Mutating an antibody Fv against a Tc1-like transposase domain

The target was a transposase Tc1-like domain-containing protein from Euteleosteomorpha: MAKTKELSKDTRNKIVDLHQAGKTESAIGKQLGVKKSTVGAIIRKWKTYKTTDNLPQSGAPRKISPRGVKMITRTVSKNPRTTQEDLVNDLQRAGTKVTKTTISNTLRRQGLKSCSAKRVPPA

The starting Fv, numbered sequentially along each chain, was: VH: QVQLQQSGAELVRPGTSVKVSCKASGYTFTDEYMQWIKQRPGQGLEWIGVIDPDDGDTDYNANFKGKATLTADKSSSIVYMQLSSLTSDDSAVYFCARLTSSDTHGFTYWGQGTTLTVSS VL: DVVMTQTPLSLPVSLGDQASISCSSSQSVYYSYSGNNLHWYLQKPGQSPKLLIYKASNRASGVPDRFSGSGSGTYFTLKISRVEAEDLGVYFCSQVYDRPYTFGGGTKLEIK

Structure prediction before any mutation:
Amino acid sequence: MAKTKELSKDTRNKIVDLHQAGKTESAIGKQLGVKKSTVGAIIRKWKTYKTTDNLPQSGAPRKISPRGVKMITRTVSKNPRTTQEDLVNDLQRAGTKVTKTTISNTLRRQGLKSCSAKRVPPA
Amino acid sequence: QVQLQQSGAELVRPGTSVKVSCKASGYTFTDEYMQWIKQRPGQGLEWIGVIDPDDGDTDYNANFKGKATLTADKSSSIVYMQLSSLTSDDSAVYFCARLTSSDTHGFTYWGQGTTLTVSS
Amino acid sequence: DVVMTQTPLSLPVSLGDQASISCSSSQSVYYSYSGNNLHWYLQKPGQSPKLLIYKASNRASGVPDRFSGSGSGTYFTLKISRVEAEDLGVYFCSQVYDRPYTFGGGTKLEIK
């Protein structure tokens, strides 16, 4: 039974403690029986967020930047048949991963909820 | 016994580069980060950066990016710090230092210091 | 960056006096698992700094019990109950909580 990517809170805290004591990631991994890559991920998370608590997994919705908001708003305005999938793909090509729900919420906040990208059969 | 033995004093001209060494003994070289600290005369201590001697990964104080370059030689257990484009502001004592193992977290082990004088 | 502010800059004393040195940080250096990442050092002329107190209140090996540290979070104090000649020098605090690691500006303990 392997918890391959989920460590106990105590182990995650010990990793940070050893890092603060000046141990290399390789040495921490050997001492605690943890993969070096996992040690590195915990340390980087702590450096960024000052926590060892689990964060939302990959695939969690990301915020759309103000420029991304302008881009999707213009796209919908110019192309009434634009789908939410089209906007996901557009933002992904621009380096932003978001869900359809995030896009729908963003468009609603921009006053486009009555003009939301609905599936409309080709005329 | 943990020992950090640094290279000797340097007298150099502005605009040149210098390379300071720190030889580590008494512990497993690749198990511990190596830190570098600057002390200008009559002034406090400034952290320069750190090297992981196992894989060569480095992290620098923003004030020293482009000024200091850390490297490590596993076969000899030596860390090097190169300082480039030297000016009189670089005149200082430079220490290599290591944090303690596990329990203490302070800068416990220090080299003897290397005095750098940049003279026009 | 965590800014360390140390006072006083100079502390003239007579031998046998009590001395007190303060260090504050611009943000907390406390982490619940590891405690206060605040450390004290003494640097004598011509020497490297030597660790005196680690994690705010723990004496390093061989440090006399006349040295004591206290404080938590953002404010810390080093006290010397009876200053001896060997205690003269420059005292520094440091945080080893977040990079870049930073030091207080130093306090010179010297004879009046």

All structures and effects on binding described here were predicted by computer, not measured.

Round 1 combined VH E32G in CDR-H1 with VH H105D in CDR-H3. E32 had formed a salt bridge with target K23, while H105 had hydrogen-bonded to target D17 and rested against Q20 and A21. The pair was predicted to be tolerated, with no clear gain, and the starting design remained the parent. Both new residues only grazed the target, but the backbone of VL V96 gained a hydrogen bond to target Q20. Neither original side chain seemed indispensable.

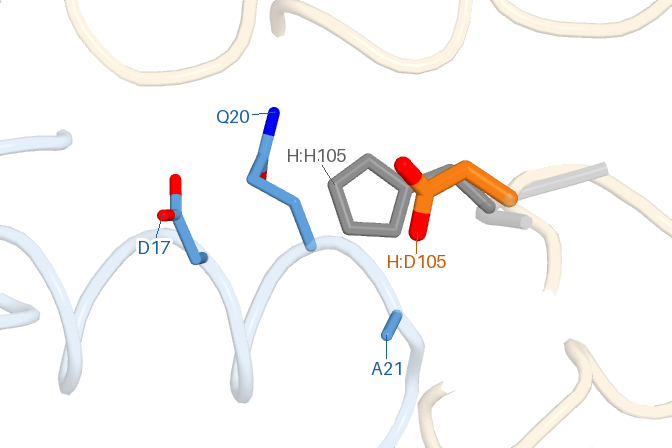
VH H105D beside target D17, Q20 and A21, with the old side chain in gray, the new one in orange and target residues in blue. Only one of the repeated predictions is pictured each time, with dashes for its possible hydrogen bonds; the discussion ignores those that don't recur across predictions.

Round 2 introduced VH T100G and S102E in CDR-H3, where both old residues had only brushed target A21. Computed binding went up, and this variant became the parent. G100 remained marginal, whereas E102 formed a salt bridge with target K14, lay against L18 and hydrogen-bonded to Q31. The longer side chain may have helped by reaching partners that serine could not, although glycine could also have let the loop settle differently.

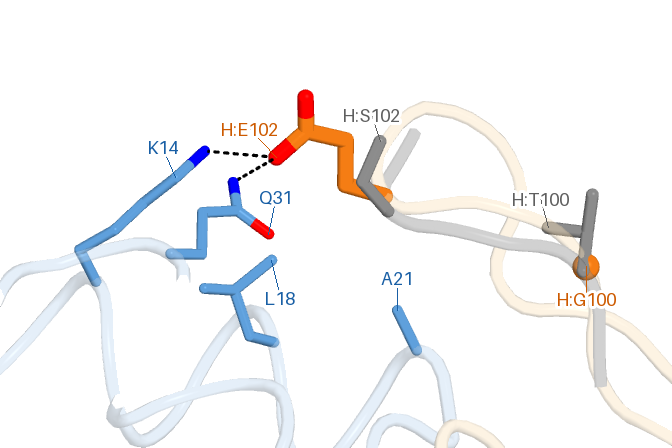
VH S102E and T100G near target K14, L18, A21 and Q31, with the old binder laid onto the new pose.

Round 3 made VL Y97E and R99V in CDR-L3. Y97 had leaned on target W46 and K50, and R99 had sat near the similarly charged target K47. The pair was predicted to be severely damaging and was discarded. No reliable binding arrangement emerged, so there were no new contacts to interpret. Putting an acid against the tryptophan may have been costly, but the valine could not be excluded as a cause.

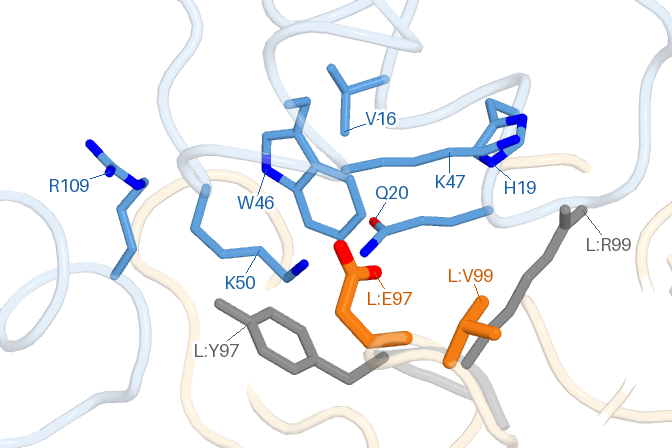
VL Y97E and R99V near target V16, H19, Q20, W46, K47, K50 and R109, with the variant laid onto the earlier design's pose.

Round 4 paired VH Y33F in CDR-H1 with VH E102I. Y33 had nestled against target H19, G22, K23 and T24, with a backbone hydrogen bond to G22, while E102 had engaged target K14, L18 and Q31. This variant was predicted to bind far worse, and the parent was retained. Its position on the target was uncertain. Both mutations removed polar groups, but the loss could not be assigned to either one.

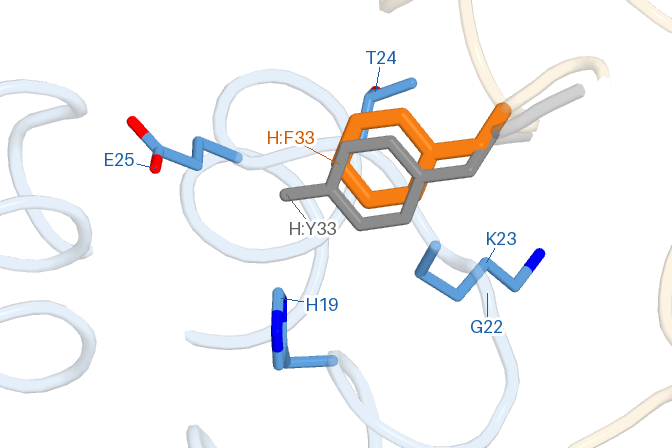
VH Y33F beside target H19, G22, K23, T24 and E25.

In round 5, VH E32Q and E102W replaced the glutamates that had formed salt bridges with target K23 and K14, respectively. Computed binding was about the same, so the parent stayed. Q32 still touched K23, while W102 only skimmed target A21. VL Y33 traded its packing against target K14 and D17 for a hydrogen bond to N13, and VH D31 lost its salt bridge to target K30. The contacts did not explain why these losses cost so little.

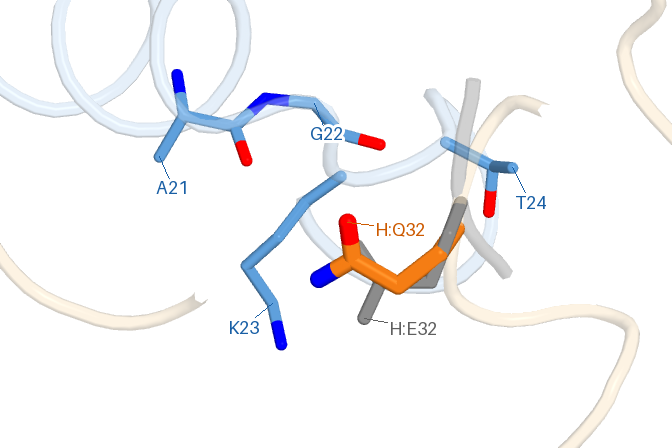
VH E32Q beside target A21, G22, K23 and T24.

Round 6 tested VH T104L and H105R in CDR-H3. T104 had scarcely reached target A21, whereas H105 had bonded to target D17 and touched Q20 and A21. The mutations were predicted to be tolerated but brought no benefit and were not kept. L104 found no lasting partner. R105 formed a salt bridge with D17 and stayed against A21, plausibly exchanging one adequate polar contact for another.

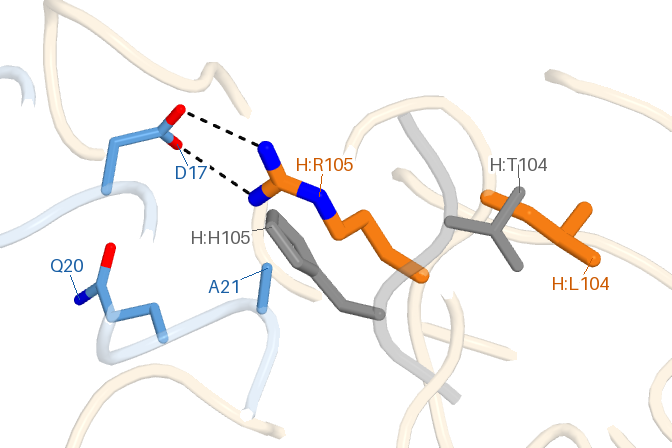
VH H105R and T104L near target D17, Q20 and A21.

Round 7 combined VH E102K, reversing the charge that had paired with target K14, and VL Y97Q, replacing the ring that had lain against target W46 and K50. Predicted binding held roughly steady, and the parent was unchanged. K102 made only glancing contact with target D17 and A21, as did Q97 with Q20 and W46. Evidently neither E102 nor Y97 was strictly required, which cautioned against crediting round 2 to the salt bridge alone.

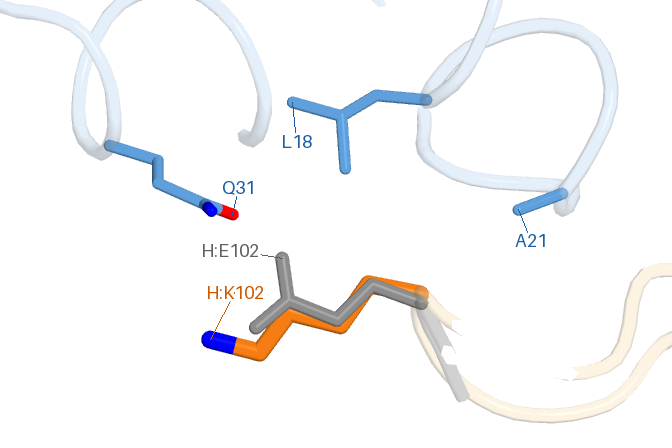
VH E102K near target L18, A21 and Q31, with the old binder laid onto the new pose.

Round 8 made the single mutation VH E32K, at the glutamate that had touched target K23 and formed a salt bridge with it. The mutation was predicted to strengthen binding and was carried forward. K32 hydrogen-bonded to the backbone of target A21 and lay along G22 and K23. VH E102 picked up a salt bridge to K23, while VH D31 lost its own to target K30. Because A21 ends a helix, where exposed carbonyls welcome a positive hydrogen-bond donor, lysine probably suited this site better than glutamate.

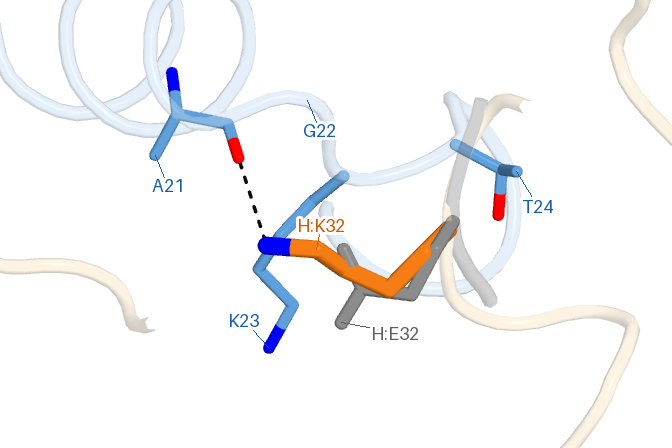
VH E32K beside target A21, G22, K23 and T24.

Round 9 tested VL Y31Q in CDR-L1, where the tyrosine had hydrogen-bonded to target N13 and rested on V16. It was predicted to make little difference and was not adopted. Q31 lay against target W46 instead, and VL D98 also gained contact with that tryptophan. The new contacts appeared to roughly repay those given up.

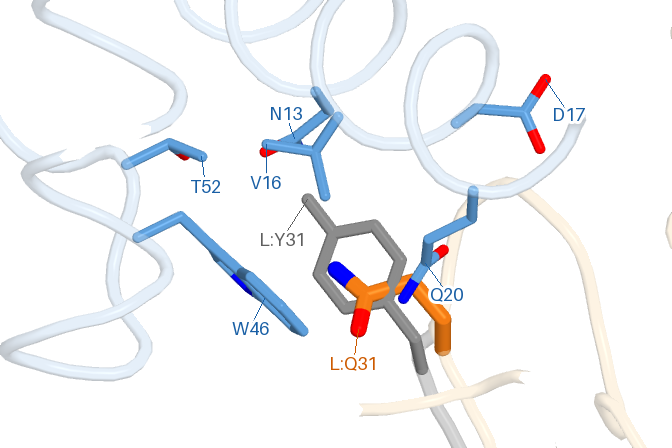
VL Y31Q near target N13, V16, D17, Q20, W46 and T52.

Round 10 introduced VH K32H together with S101I in CDR-H3. K32 had bonded to the backbone of target A21 and touched G22 and K23, while S101 had hardly met A21. Computed binding went down, and the parent stood. Both replacements made only faint contacts, and VH E102 lost its interactions with target L18, K23 and Q31. Histidine may have lacked the reach and charge of lysine, or the branched isoleucine may have disturbed its neighbor E102.

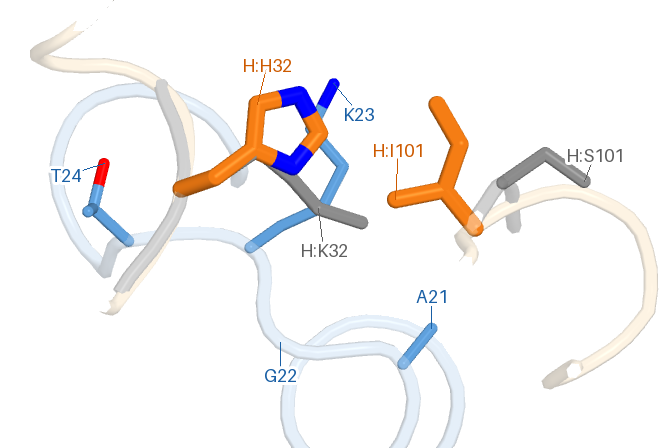
VH K32H and S101I near target A21, G22, K23 and T24.

Round 11 combined VH L99N in CDR-H3 with VL Y31Q. L99 had sat against target A21 and G22, and Y31 against target N13 and V16. The pair was predicted to be advantageous, and both mutations entered the parent. N99 kept the leucine's contacts, while VL Q31 touched target W46 and hydrogen-bonded to Q20, a bond that VL S34 lost. VH Y33 gained a hydrogen bond to target H19, although VH E102 lost its bridge to K23 and VH D55 approached the like charge of E25. Since Y31Q alone had been neutral, the gain probably required N99, by itself or in combination. A compact polar side chain may have suited the exposed backbone around G22.

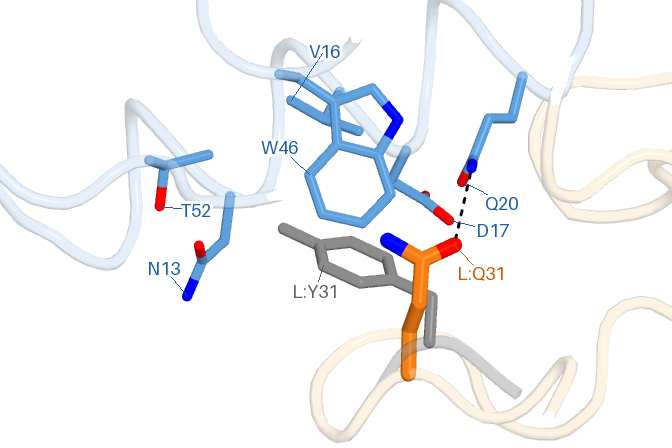
VL Y31Q near target N13, V16, D17, Q20, W46 and T52.

Round 12 made VL R99Y and Y101E in CDR-L3. R99 had remained near target K47, and Y101 had just reached target H19. Computed binding hardly moved, so neither mutation was kept. Y99 hydrogen-bonded to H19 and lay against K47, while E101 had no consistent contact. VL K55 gained a salt bridge to target D17, but VH E102 lost its bridge to K14, and VL Y97 let go of Q20 and W46. Gains and losses seemed to cancel.

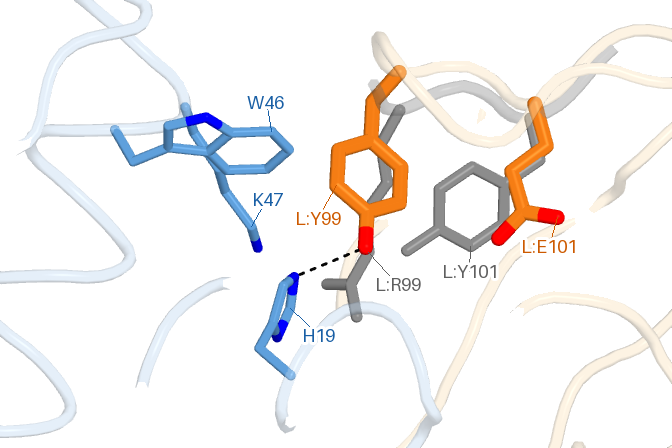
VL R99Y and Y101E near target H19, W46 and K47.

Round 13 paired VH D52Y in CDR-H2 with VH G100Q. D52 had rested against target T24, and G100 had been in slight contact with target A21. The variant was expected to be a much weaker binder and was dropped. It could not be placed dependably on the target. Both replacements were larger, so crowding near T24 or distortion of CDR-H3 was a plausible but unconfirmed cause.

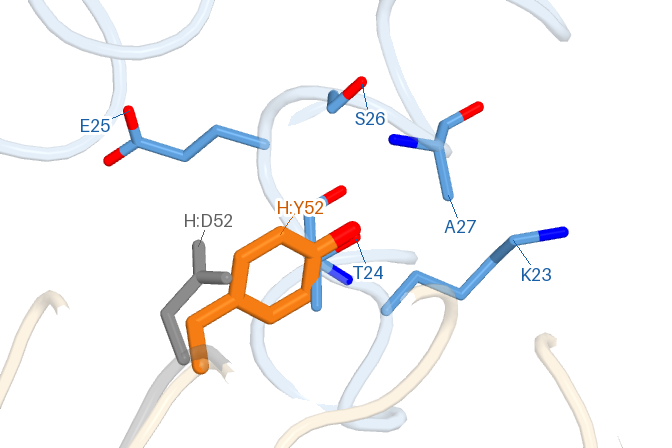
VH D52Y near target K23, T24, E25, S26 and A27, with the variant laid onto the earlier design's pose.

Round 14 tried two conservative mutations, VH D52E at the contact with target T24 and VL R99K near target K47. Together they were predicted to weaken binding, leaving the parent in place. E52 kept the T24 contact and hydrogen-bonded to the backbone of target E25, but also brought its charge close to that glutamate's side chain. K99 only brushed target H19. Repulsion at E25 may have contributed, although VH D55 shed a similar repulsion and VH D54 gained a salt bridge to target K36.

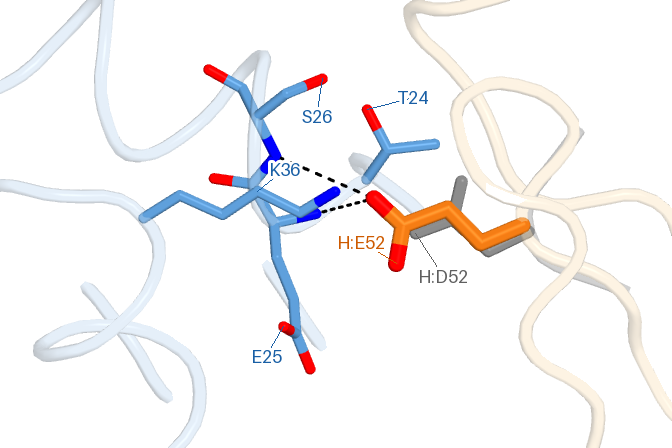
VH D52E beside target T24, E25, S26 and K36.

Round 15 combined VH K32Q and H105E, replacing residues that had hydrogen-bonded to the target A21 backbone and to target D17, respectively. The variant was predicted to bind worse and was set aside. Q32 retained only its contact with target K23. E105 still touched Q20 and A21 but faced the negative charge of D17, and the light chain lost contacts with target Q20 and W46. Either the missing lysine or the repulsion could have been responsible. The shorter aspartate tolerated in round 1 had shown no such close approach to D17.

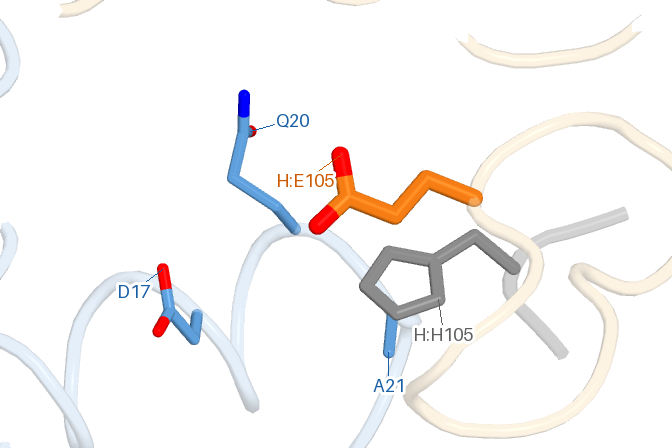
VH H105E beside target D17, Q20 and A21.

Round 16 introduced VH K32E and N99F, replacing two residues that had both touched target A21 and G22. Computed binding fell sharply, and the parent was retained. E32 restored the salt bridge to target K23 but lacked the bond to the A21 backbone, and F99 pressed against Q20, A21 and G22. The Fv shifted on the target, and VL Y97 lost its packing against target W46. The reversal undid a mutation already predicted to help, and the bulky ring may have compounded the loss by displacing the Fv.

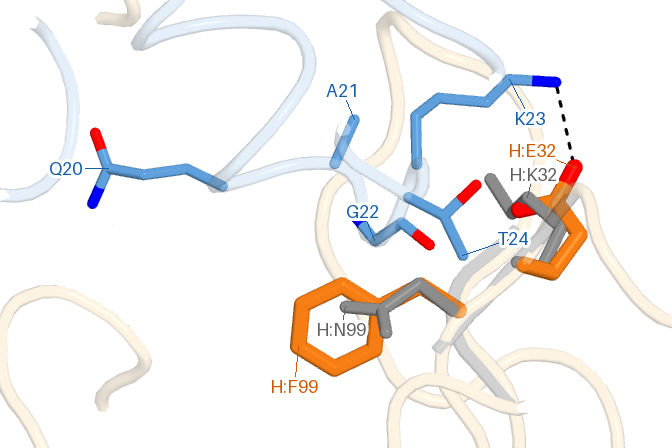
VH K32E and N99F near target Q20, A21, G22, K23 and T24.

The best design was the parent established in round 11, carrying VH E32K, L99N, T100G and S102E with VL Y31Q. It had a confidently modelled interface and was predicted to bind far better than the starting Fv.

Its sequence was: VH: QVQLQQSGAELVRPGTSVKVSCKASGYTFTDKYMQWIKQRPGQGLEWIGVIDPDDGDTDYNANFKGKATLTADKSSSIVYMQLSSLTSDDSAVYFCARNGSEDTHGFTYWGQGTTLTVSS VL: DVVMTQTPLSLPVSLGDQASISCSSSQSVYQSYSGNNLHWYLQKPGQSPKLLIYKASNRASGVPDRFSGSGSGTYFTLKISRVEAEDLGVYFCSQVYDRPYTFGGGTKLEIK

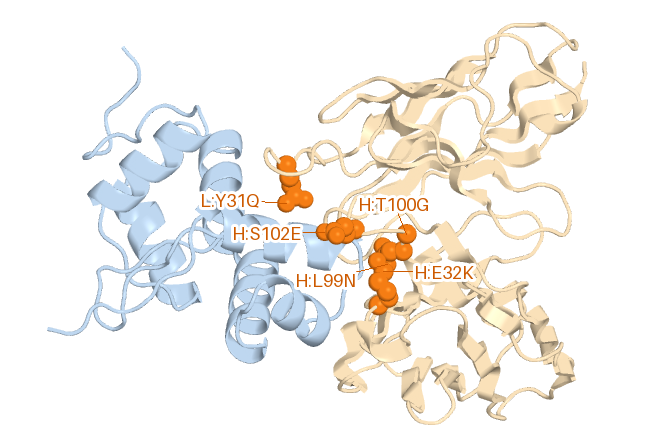
The whole final complex, with the target in pale blue, the binder in pale orange and side chains that differ from the start as orange spheres.

The predictions favored a binder that fitted closely around the end of the target helix at A21 and the G22 to T24 loop. VH T30, D31 and Y33 supplied backbone hydrogen bonds there, and lysine at VH 32, bonding to the A21 backbone, was the only improvement isolated by a single mutation. The favored surroundings were tyrosine at VH 33, a compact asparagine at VH 99, glycine at VH 100 and a short aspartate at VH 52, although these positions were varied only in pairs.

Further out, the favored design met target D17 with a hydrogen-bond donor at VH 105, where histidine or arginine served. It met target Q20 and W46 with VL Q31 and Y97, and target lysines K14, K36, K47 and K50 with VH E102, D55, D59 and VL D98, respectively. VH 102 and VL 97 each accepted some substitutions, so their contacts appeared less critical. With the caution owed to paired mutations, the predictions argued against added bulk at VH 52, 99 or 100, long acidic side chains reaching toward target D17 or E25, and the combinations VH Y33F with E102I and VL Y97E with R99V. Above all, they favored keeping the lysine at VH 32 over a salt bridge from that position to target K23.